# Side-chain replacements in a minibinder against tagatose 6-phosphate kinase

The target was tagatose 6-phosphate kinase from Actinomycetes.

Target sequence: MILTVTLNVALDVTYQVDALVPGAAHRVRTVVERPGGKGLNVARVLHALGEPVIATGLVGGAAGAKARDLLETRHAFVEIADESRRTVVVSDGSDATGFWEPGPLVTAEEWAEFVARYRGLVAVARVVVLSGSLPRGVPADAYAQLVTIAREREVPTVLDTSGEPLTLALAAGPDVIKPNAEELAEAMRGGATPTDRPGADGGARTTAHPDPGAPTGGQPAYDGDRIATAGLAHIVECAEALRTAGARAVLASRGPDGMLAVTADGRWRAAPPAPVAGNPTGAGDSAVAAVARGLAYQKEWPWILADAVALSASAVLAPEAGAFDSIAYRGFRRAVTSQEL

Starting binder: DDDEDEEDEDEEEEEEEEEEERDAEILFDQFEAFIELKLVDFDEDVLEELIELIEEFLEENDELSDDQKAYFEDVLEDLKALLEEYEEEDEQ

Predicted starting complex, target first:
């Protein structure tokens, strides 16, 4: 089975109102609650593909229990005393206003209990997916610890996080990372960022969701547009810097130009057969799901990259994260090919 | 001569081998799913029980291939190492 890890689980709550007026009382038209967190979205995509998946992580209080109960996949969460965060979005039809709770404080004992459960689950995992931000109290090197455990059992890891948790995990040797625009830019500081390409198509946003517990993707997609429009040779150079730091392979989104895989075995690019318009939220999590599946079946990188592009493009056509258009996916999968660089 | 009889014997042996492989694959999948269910929520006692069940399973099911046996032997090794960590924590 594929094991997905979500350490900072959220209950995603959407209020739909006619108009959000500060200082007023509002009558909410509908309340929508969904499981939140990058790894839960990955698990939902894998489940919809028919892949054996177990979602694990930390859940606390009523919010955590609700997020767990709404999840359709098999799961093995560890309970914590403090309550899981809620992500509240108020939608008025034209805008969305977000409220992010600070989330739980995890104790050292709760972390140790999770690590023990994780070791048990890794024994039967073919791939581990490590996605999202860390809750408070979890060690900053938590992902380095989890990657090390998986590598000791020769289980491949896919790591999709940012900031200090990513930096500390690189030396542990994650098999695949999916850096955001900022992490690629940080790798590029030793080599200087090339001039931005004016008139970029602006077709792709770089972030999969507004806030996975750390503010990384709530901004306009301009940073993602810079990655998508940056010269291919420069993106490869930055990805190789991250590989030198310890990652075995780097998956980078190029927006409408598709994706790039930079690996020890080679470098490939792939793109959708035509531009795809829709909701880019969760496209990154769908790409991670495709990579995890490809690794689980020991596929080669050209195959994996084409699948990741096809699945990510089909997720843009779906209304929410953790979903994809299955008919479009099958069509894209037949059309997308990987090209060696 | 008897080439057709030889072919019929070879086909019958191949069918029996394929049936044994399918039976072993079903057995493998069922036991793997059972282990996964136990690992969803376990403590030291569940871990001890699971180790014993895997050892018994490996002894009782000779129809498993060498690769299938190696898989469960690797799982067994991992779980024994994990159990050892629980015992060390209790002593500290």
């Amino acid at each position: 089975m594929i094991l997905t890890v979500t350490l900072n689980v959220a209950l995603d709550v959407t209020y739909q109102v006619d108009a959000l007026v500060p200082g007023a009382a509002h009558r909410v038209r509908t309340v929508v609650e969904r499981p939140g967190g990058k790894g839960l979205n990955v698990a939902r995509v894998l489940h919809a593909l028919g892949e054996p998946v177990i979602a694990t992580g930390l859940v606390g209080g009523a919010a955590g229990a609700k997020a767990r109960d709404l999840l359709e996949t098999r799961h093995a969460f560890v309970e914590i005393a403090d309550e899981s965060r809620r992500t509240v979005v108020v939608s008025d039809g034209s805008d969305a206003t977000g409220f992010w709770e600070p989330g739980p404080l995890v104790t050292a004992e709760e972390w140790a209990e999770f690590v023990a459960r994780y070791r048990g689950l890794v024994a039967v995992a073919r791939v581990v997916v490590l996605s999202g931000s860390l809750p408070r109290g979890v060690p900053a090197d938590a992902y380095a610890q989890l990657v090390t455990i998986a590598r000791e059992r020769e289980v491949p890891t896919v790591l999709d996080t940012s900031g200090e948790p990513l930096t500390l995990a690189l030396a542990a040797g994650p098999d695949v990372i999916k850096p955001n625009a900022e992490e690629l830019a940080e790798a590029m500081r030793g080599g200087a960022t090339p001039t931005d390409r004016p008139g970029a198509d602006g077709g792709a946003r770089t972030t999969a969701h507004p806030d996975p517990g750390a503010p990384t993707g709530g901004q306009p997609a301009y940073d993602g547009d810079r990655i998508a429009t940056a010269g291919l040779a420069h993106i490869v150079e930055c990805a190789e810097a991250l590989r030198t730091a310890g990652a075995r392979a780097v998956l980078a989104s190029r927006g409408p130009d598709g994706m790039l895989a930079v690996t020890a075995d080679g470098r490939w690019r792939a793109a959708p057969p035509a531009p795809v318009a829709g909701n880019p939220t969760g496209a990154g999590d769908s790409a991670v799901a495709a990579v995890a599946r490809g690794l689980a079946y020991q596929k080669e990188w050209p195959w994996i990259l084409a699948d990741a592009v096809a699945l990510s493009a089909s997720a843009v056509l779906a209304p929410e994260a953790g979903a994809f258009d299955s008919i479009a996916y099958r069509g894209f999968r037949r059309a997308v090919t990987s090209q060696e660089l | 001569d008897d080439d057709e009889d030889e072919e019929d014997e070879d086909e019958e042996e191949e069918e029996e081998e394929e049936e044994e492989e399918r039976d072993a694959e079903i057995l493998f999948d069922q036991f793997e799913a059972f282990i996964e269910l136990k690992l969803v929520d376990f403590d030291e006692d569940v871990l001890e029980e699971l180790i014993e069940l895997i050892e018994e399973f490996l002894e009782e099911n000779d129809e498993l291939s060498d690769d299938q046996k190696a898989y469960f032997e690797d799982v067994l090794e991992d779980l024994k190492a994990l159990l050892e960590e629980y015992e060390e924590e209790d002593e500290q």

All structures and binding effects described here were computed, and none was measured.

## L39P, Y71L and V75I

The first variant combined L39P, Y71L and V75I. Binder Leu39, in helix 1, had rested against target Gly120 and Val124. In helix 3, Val75 had packed against target Ala123 and Val124, which Tyr71 only grazed.

The prediction put this variant far behind the incumbent, the best design so far. No reliable bound arrangement emerged. Proline lacks a backbone amide hydrogen and may have disrupted helix 1, although its effect could not be separated from the others.

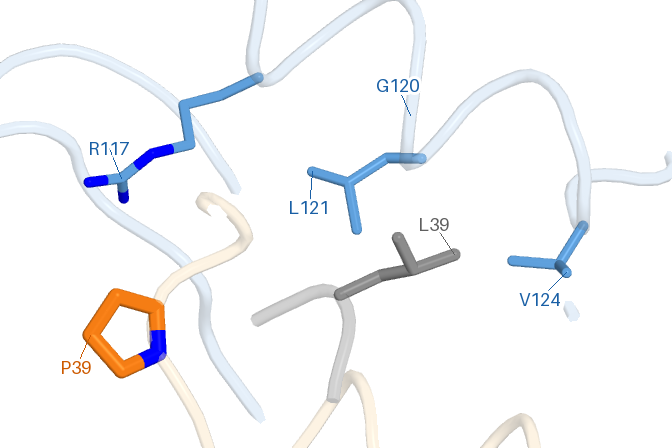
L39P near target Gly120 and Val124, with the variant overlaid on the earlier pose, the old side chain gray, the new one orange and target residues blue. The close-ups each come from a single predicted structure, whose polar contacts are dashed; some don't hold up in repeat predictions, and the text doesn't count them.

## L37D

L37D replaced a helix 1 leucine that had only brushed target Arg74.

The variant was expected to bind more strongly than the incumbent, and took its place. Asp37 formed a salt bridge with Arg74, as binder Glu36 had in the starting design. A carboxylate probably suited this positively charged loop residue better than a hydrocarbon side chain did.

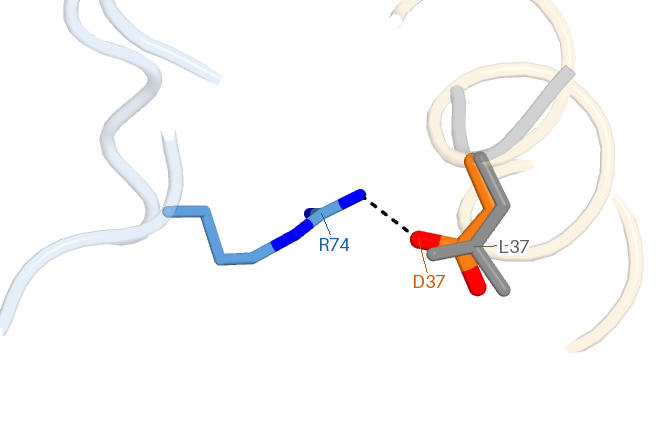
L37D beside target Arg74.

## E36M, L39K and V75A

E36M, L39K and V75A came together. Besides pairing with target Arg74, binder Glu36 had packed against target Met1 and Val124. Binder Leu39 and Val75 had also leaned on Val124.

The computed result was a severe impairment of binding, with no trustworthy placement of the binder. Removing an acid, putting a charge beside a nonpolar patch and shrinking a packing residue could each have contributed.

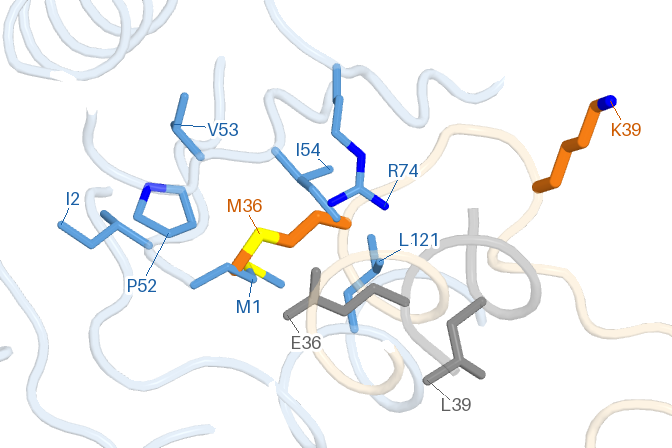
E36M and L39K near target Met1, Ile54 and Arg74, with the variant overlaid on the earlier pose.

## E36R, F42T and Y71F

The next replacements were E36R, F42T and Y71F. Binder Glu36 had paired with target Arg74, the binder's loop residue Phe42 had lain against target Arg117 and Gly120, and binder Tyr71 had skimmed target Ala123 and Val124.

Predicted affinity fell steeply relative to the incumbent, and the complex could not be modelled with confidence. Repulsion between the new arginine and target Arg74 was one plausible cause, and loss of the ring at position 42 was another.

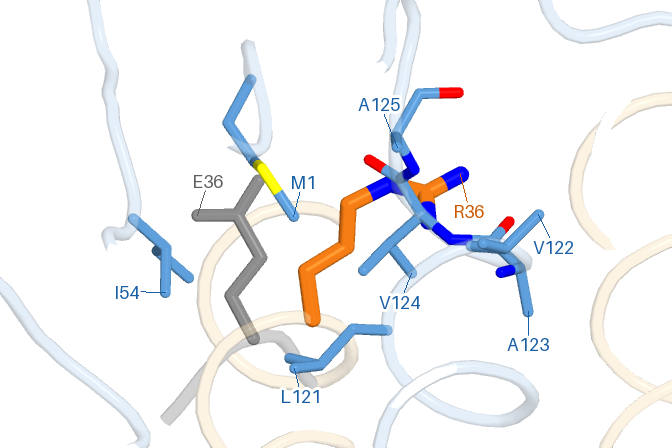
E36R near target Met1, Ile54 and Val124, with the variant overlaid on the earlier pose.

## L39W, V40A and F42Y

This variant carried L39W, V40A and F42Y. Binder Leu39 and Phe42 had both covered target Gly120. Binder Val40, in helix 1, had touched target Ala76 and made a backbone hydrogen bond to target Arg117.

Together the changes hurt predicted binding badly, leaving no dependable pose. The larger side chains may have crowded the target helix while alanine supplied too little packing, but no single cause was isolated.

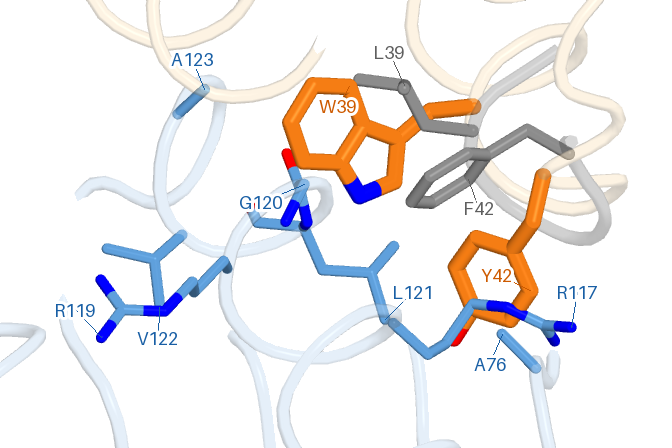
F42Y and L39W near target Arg117 and Gly120, with the variant overlaid on the earlier pose.

## A33N

A33N altered a helix 1 residue that had made only glancing contact with target Arg74.

The variant came out about level with the incumbent in the prediction and was not kept. Asn33 remained just as marginal, which probably explained why its amide added nothing.

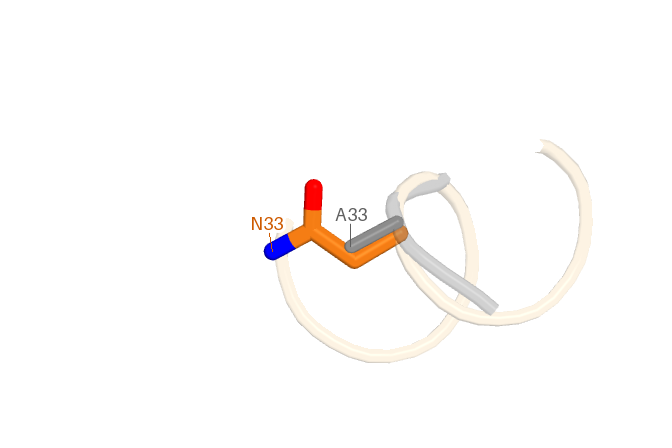
A33N, with no target residue close enough to be drawn.

## D10P, A33N and V40L

A33N returned alongside D10P and V40L, all in helix 1. Binder Asp10 had made no lasting target contact, Ala33 had grazed target Arg74, and Val40 had touched target Ala76 and hydrogen-bonded to the Arg117 residue of the target through a backbone interaction.

This variant was predicted to bind more strongly and became the incumbent, with all three replacements carried forward. Leu40 reached target Ile54 as well as Ala76, while Pro10 stayed out of contact and Asn33 remained peripheral. Binder Phe42 now made the backbone hydrogen bond to Arg117 in place of residue 40. Binder Glu36 gained packing against Arg74, and Leu39 lost touch with target Gly120.

The longer leucine, covering more nonpolar surface, was the likeliest source of the gain, since A33N alone had been neutral. V40L was never tried alone, however, so a role for the other replacements remained possible.

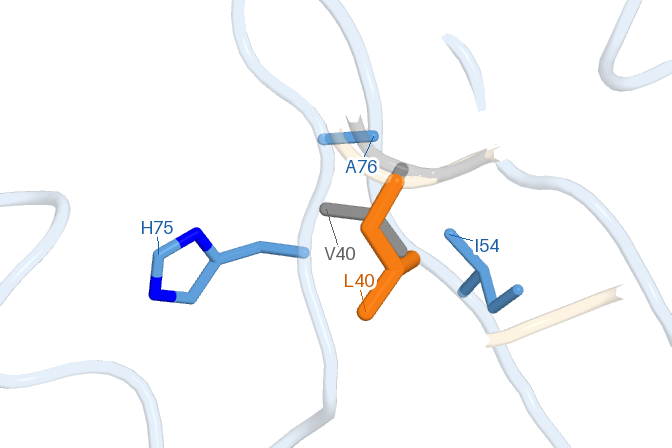
V40L beside target Ile54, His75 and Ala76.

## D78N

D78N removed the charge from a helix 3 aspartate that had packed against target Ala123 and Arg153 and formed a salt bridge with the latter.

The modelled consequence was weaker binding than the incumbent's. Asn78 kept the packing but offered Arg153 only a hydrogen bond, and binder Glu36 lost its packing against target Arg74. Because asparagine and aspartate are nearly the same size, the comparison suggested that the charge itself mattered.

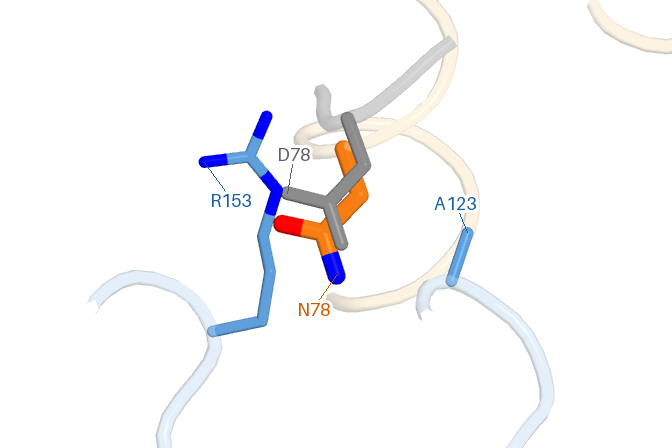
D78N beside target Ala123 and Arg153.

## D37N, V75S and D78G

D37N, V75S and D78G were applied together. Binder Asp37 and Asp78 had paired with target Arg74 and Arg153 respectively, and binder Val75 had sat against target Ala123 and Val124.

Computed affinity dropped far below the incumbent's, and no convincing complex was found. The variant probably gave up too much at once: acids in both helices and a nonpolar contact.

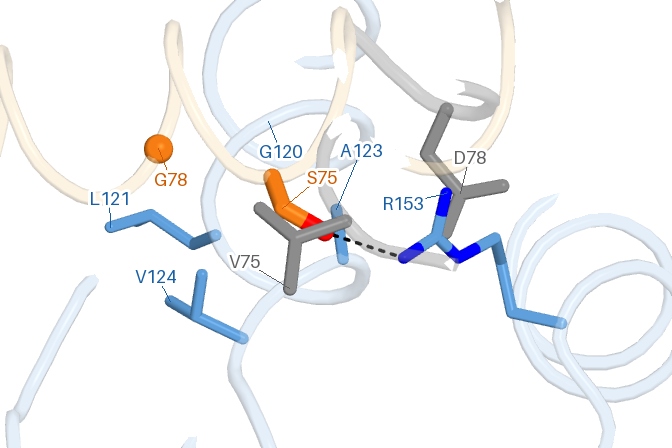
V75S and D78G near target Ala123, Val124 and Arg153.

## F42I

F42I exchanged the loop phenylalanine, which had packed against target Arg117 and Gly120 and made a backbone hydrogen bond to Arg117.

This single change greatly weakened predicted binding. Ile42 scarcely reached Arg117 and lost both the hydrogen bond and the Gly120 contact, although binder Glu36 picked up target Ile54. Hydrophobicity alone was apparently insufficient. Glycine leaves a flat space on a helix, and the phenyl ring probably fitted there in a way that branched isoleucine could not.

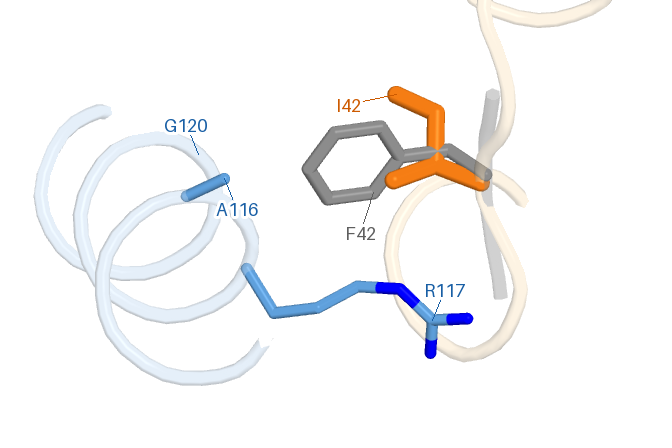
F42I near target Ala116, Arg117 and Gly120.

## E32K, V75M and D78S

The next variant combined E32K, V75M and D78S. Binder Glu32, in helix 1, had lightly touched target Met1 and Arg126. Binder Val75 had packed against target Ala123 and Val124, and Asp78 had paired with target Arg153.

It finished far behind the incumbent in the prediction, without a credible bound position. Losing the acid at 78 probably contributed, as D78N had suggested. A lysine near Arg126 or a longer side chain at 75 may have added to the damage.

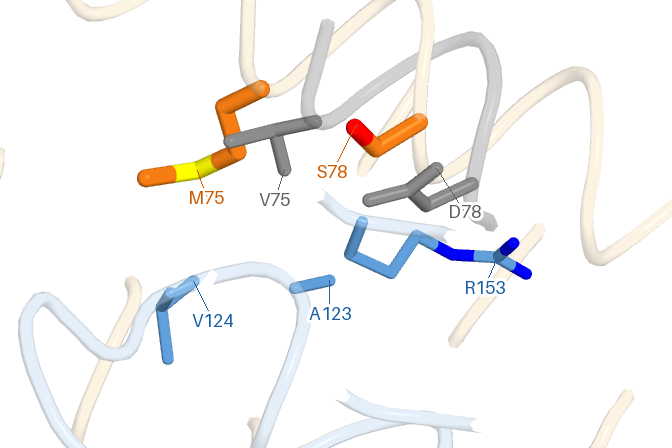
D78S and V75M near target Ala123, Val124 and Arg153.

## E36A, L39M and D41W

E36A, L39M and D41W were made together. Binder Glu36 had contacted target Met1, Arg74 and Val124, and binder Leu39 had touched Val124. Asp41, in the binder's loop, had formed a salt bridge with target Arg117.

Much weaker binding was expected than for the incumbent. Ala36 packed against target Met1, Ile54 and Arg74, Met39 reached target Gly120 as well as Val124, and Trp41 only brushed Arg117. Binder Phe28 gained contact with target Arg126, and binder Glu32 packed against Met1 and hydrogen-bonded to its backbone.

The salt bridges from positions 36 and 41 were gone, however. Binder Leu40 also left target Ala76, Phe42 lost its hydrogen bond, and Leu82 left target Arg119. The new contacts apparently could not offset these losses.

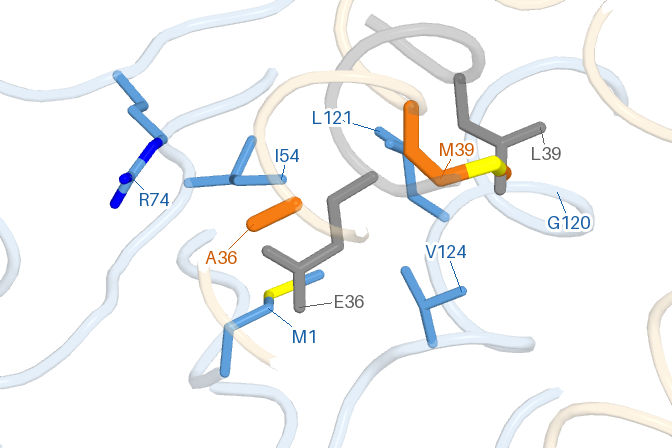
E36A and L39M near target Met1, Ile54, Arg74, Gly120 and Val124.

## D41L, D78E and L82M

This variant carried D41L, D78E and L82M. Binder Asp41 and Asp78 had paired with target Arg117 and Arg153 respectively, and binder Leu82, in helix 3, had rested on target Arg119.

The calculation indicated a large loss of binding and yielded no reliable pose. Leucine could not replace the charge at 41, and the longer glutamate may have fitted poorly at 78, but the individual effects were unresolved.

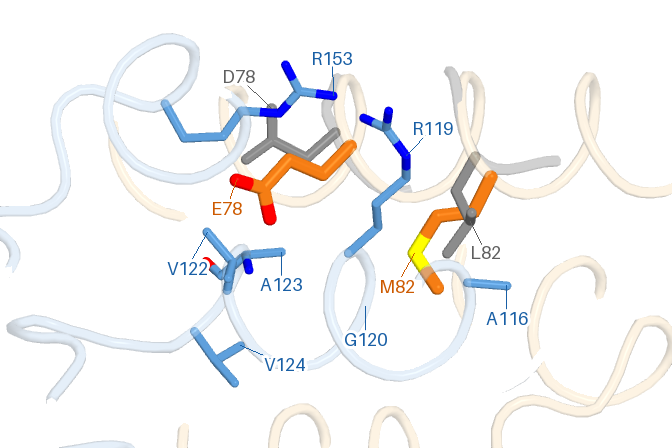
D78E and L82M near target Arg119, Ala123 and Arg153, with the variant overlaid on the earlier pose.

## D8L

D8L replaced a helix 1 aspartate that had made no persistent contact with the target.

Predicted affinity roughly matched the incumbent's, and the replacement was not kept. Leu8 also stayed clear of the target, so its chemistry probably had little bearing on the interface.

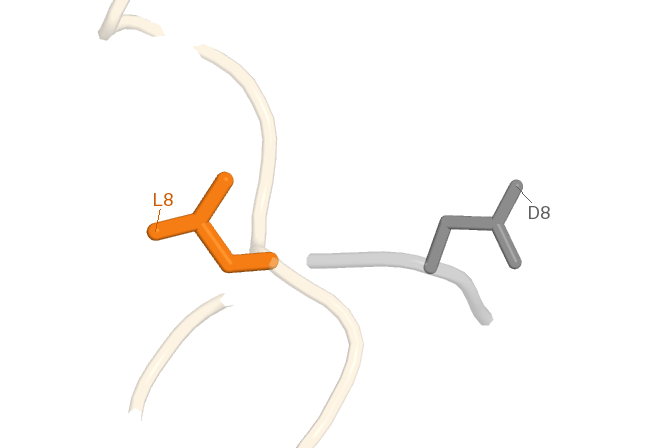
D8L, with the old binder overlaid on the new pose and no target residue close enough to be drawn.

## The resulting design and the target's preferences

The best design carried D10P, A33N, L37D and V40L. It was predicted to bind far better than the starting binder, through a confidently modelled interface.

Final binder: DDDEDEEDEPEEEEEEEEEEERDAEILFDQFENFIEDKLLDFDEDVLEELIELIEEFLEENDELSDDQKAYFEDVLEDLKALLEEYEEEDEQ

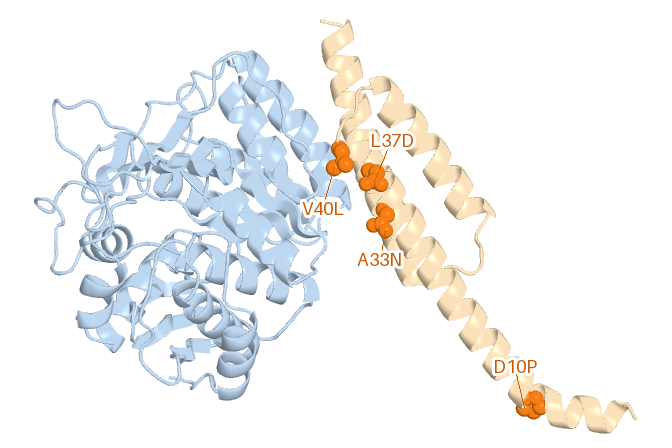
The final complex, with the target pale blue, the binder pale orange and side chains that differ from the start shown as orange spheres.

The predictions favored acidic binder residues facing the target's arginines: Glu36 and Asp37 at Arg74, Asp41 at Arg117, Asp78 at Arg153 and Glu85 at Arg119. Single replacements supported this at positions 37 and 78. Positions 36 and 41 changed only in combinations, and 85 was never varied.

They also favored closely fitted nonpolar side chains. Binder Phe42, over target Arg117 and Gly120, had the clearest support, followed by Leu40 against target Ile54 and Ala76. Binder Leu39 and Val75 covered target Val124, while Leu82 and Tyr86 rested on target Arg119 and Ala116 respectively.

The predictions argued against neutralizing Asp78 or exchanging the ring at 42 for a branched aliphatic side chain. Every variant that altered Glu36, Leu39, Asp41 or Val75 also fared far worse, though always with other replacements present. Single changes at binder positions 8 and 33, away from the interface or at its edge, made little predicted difference.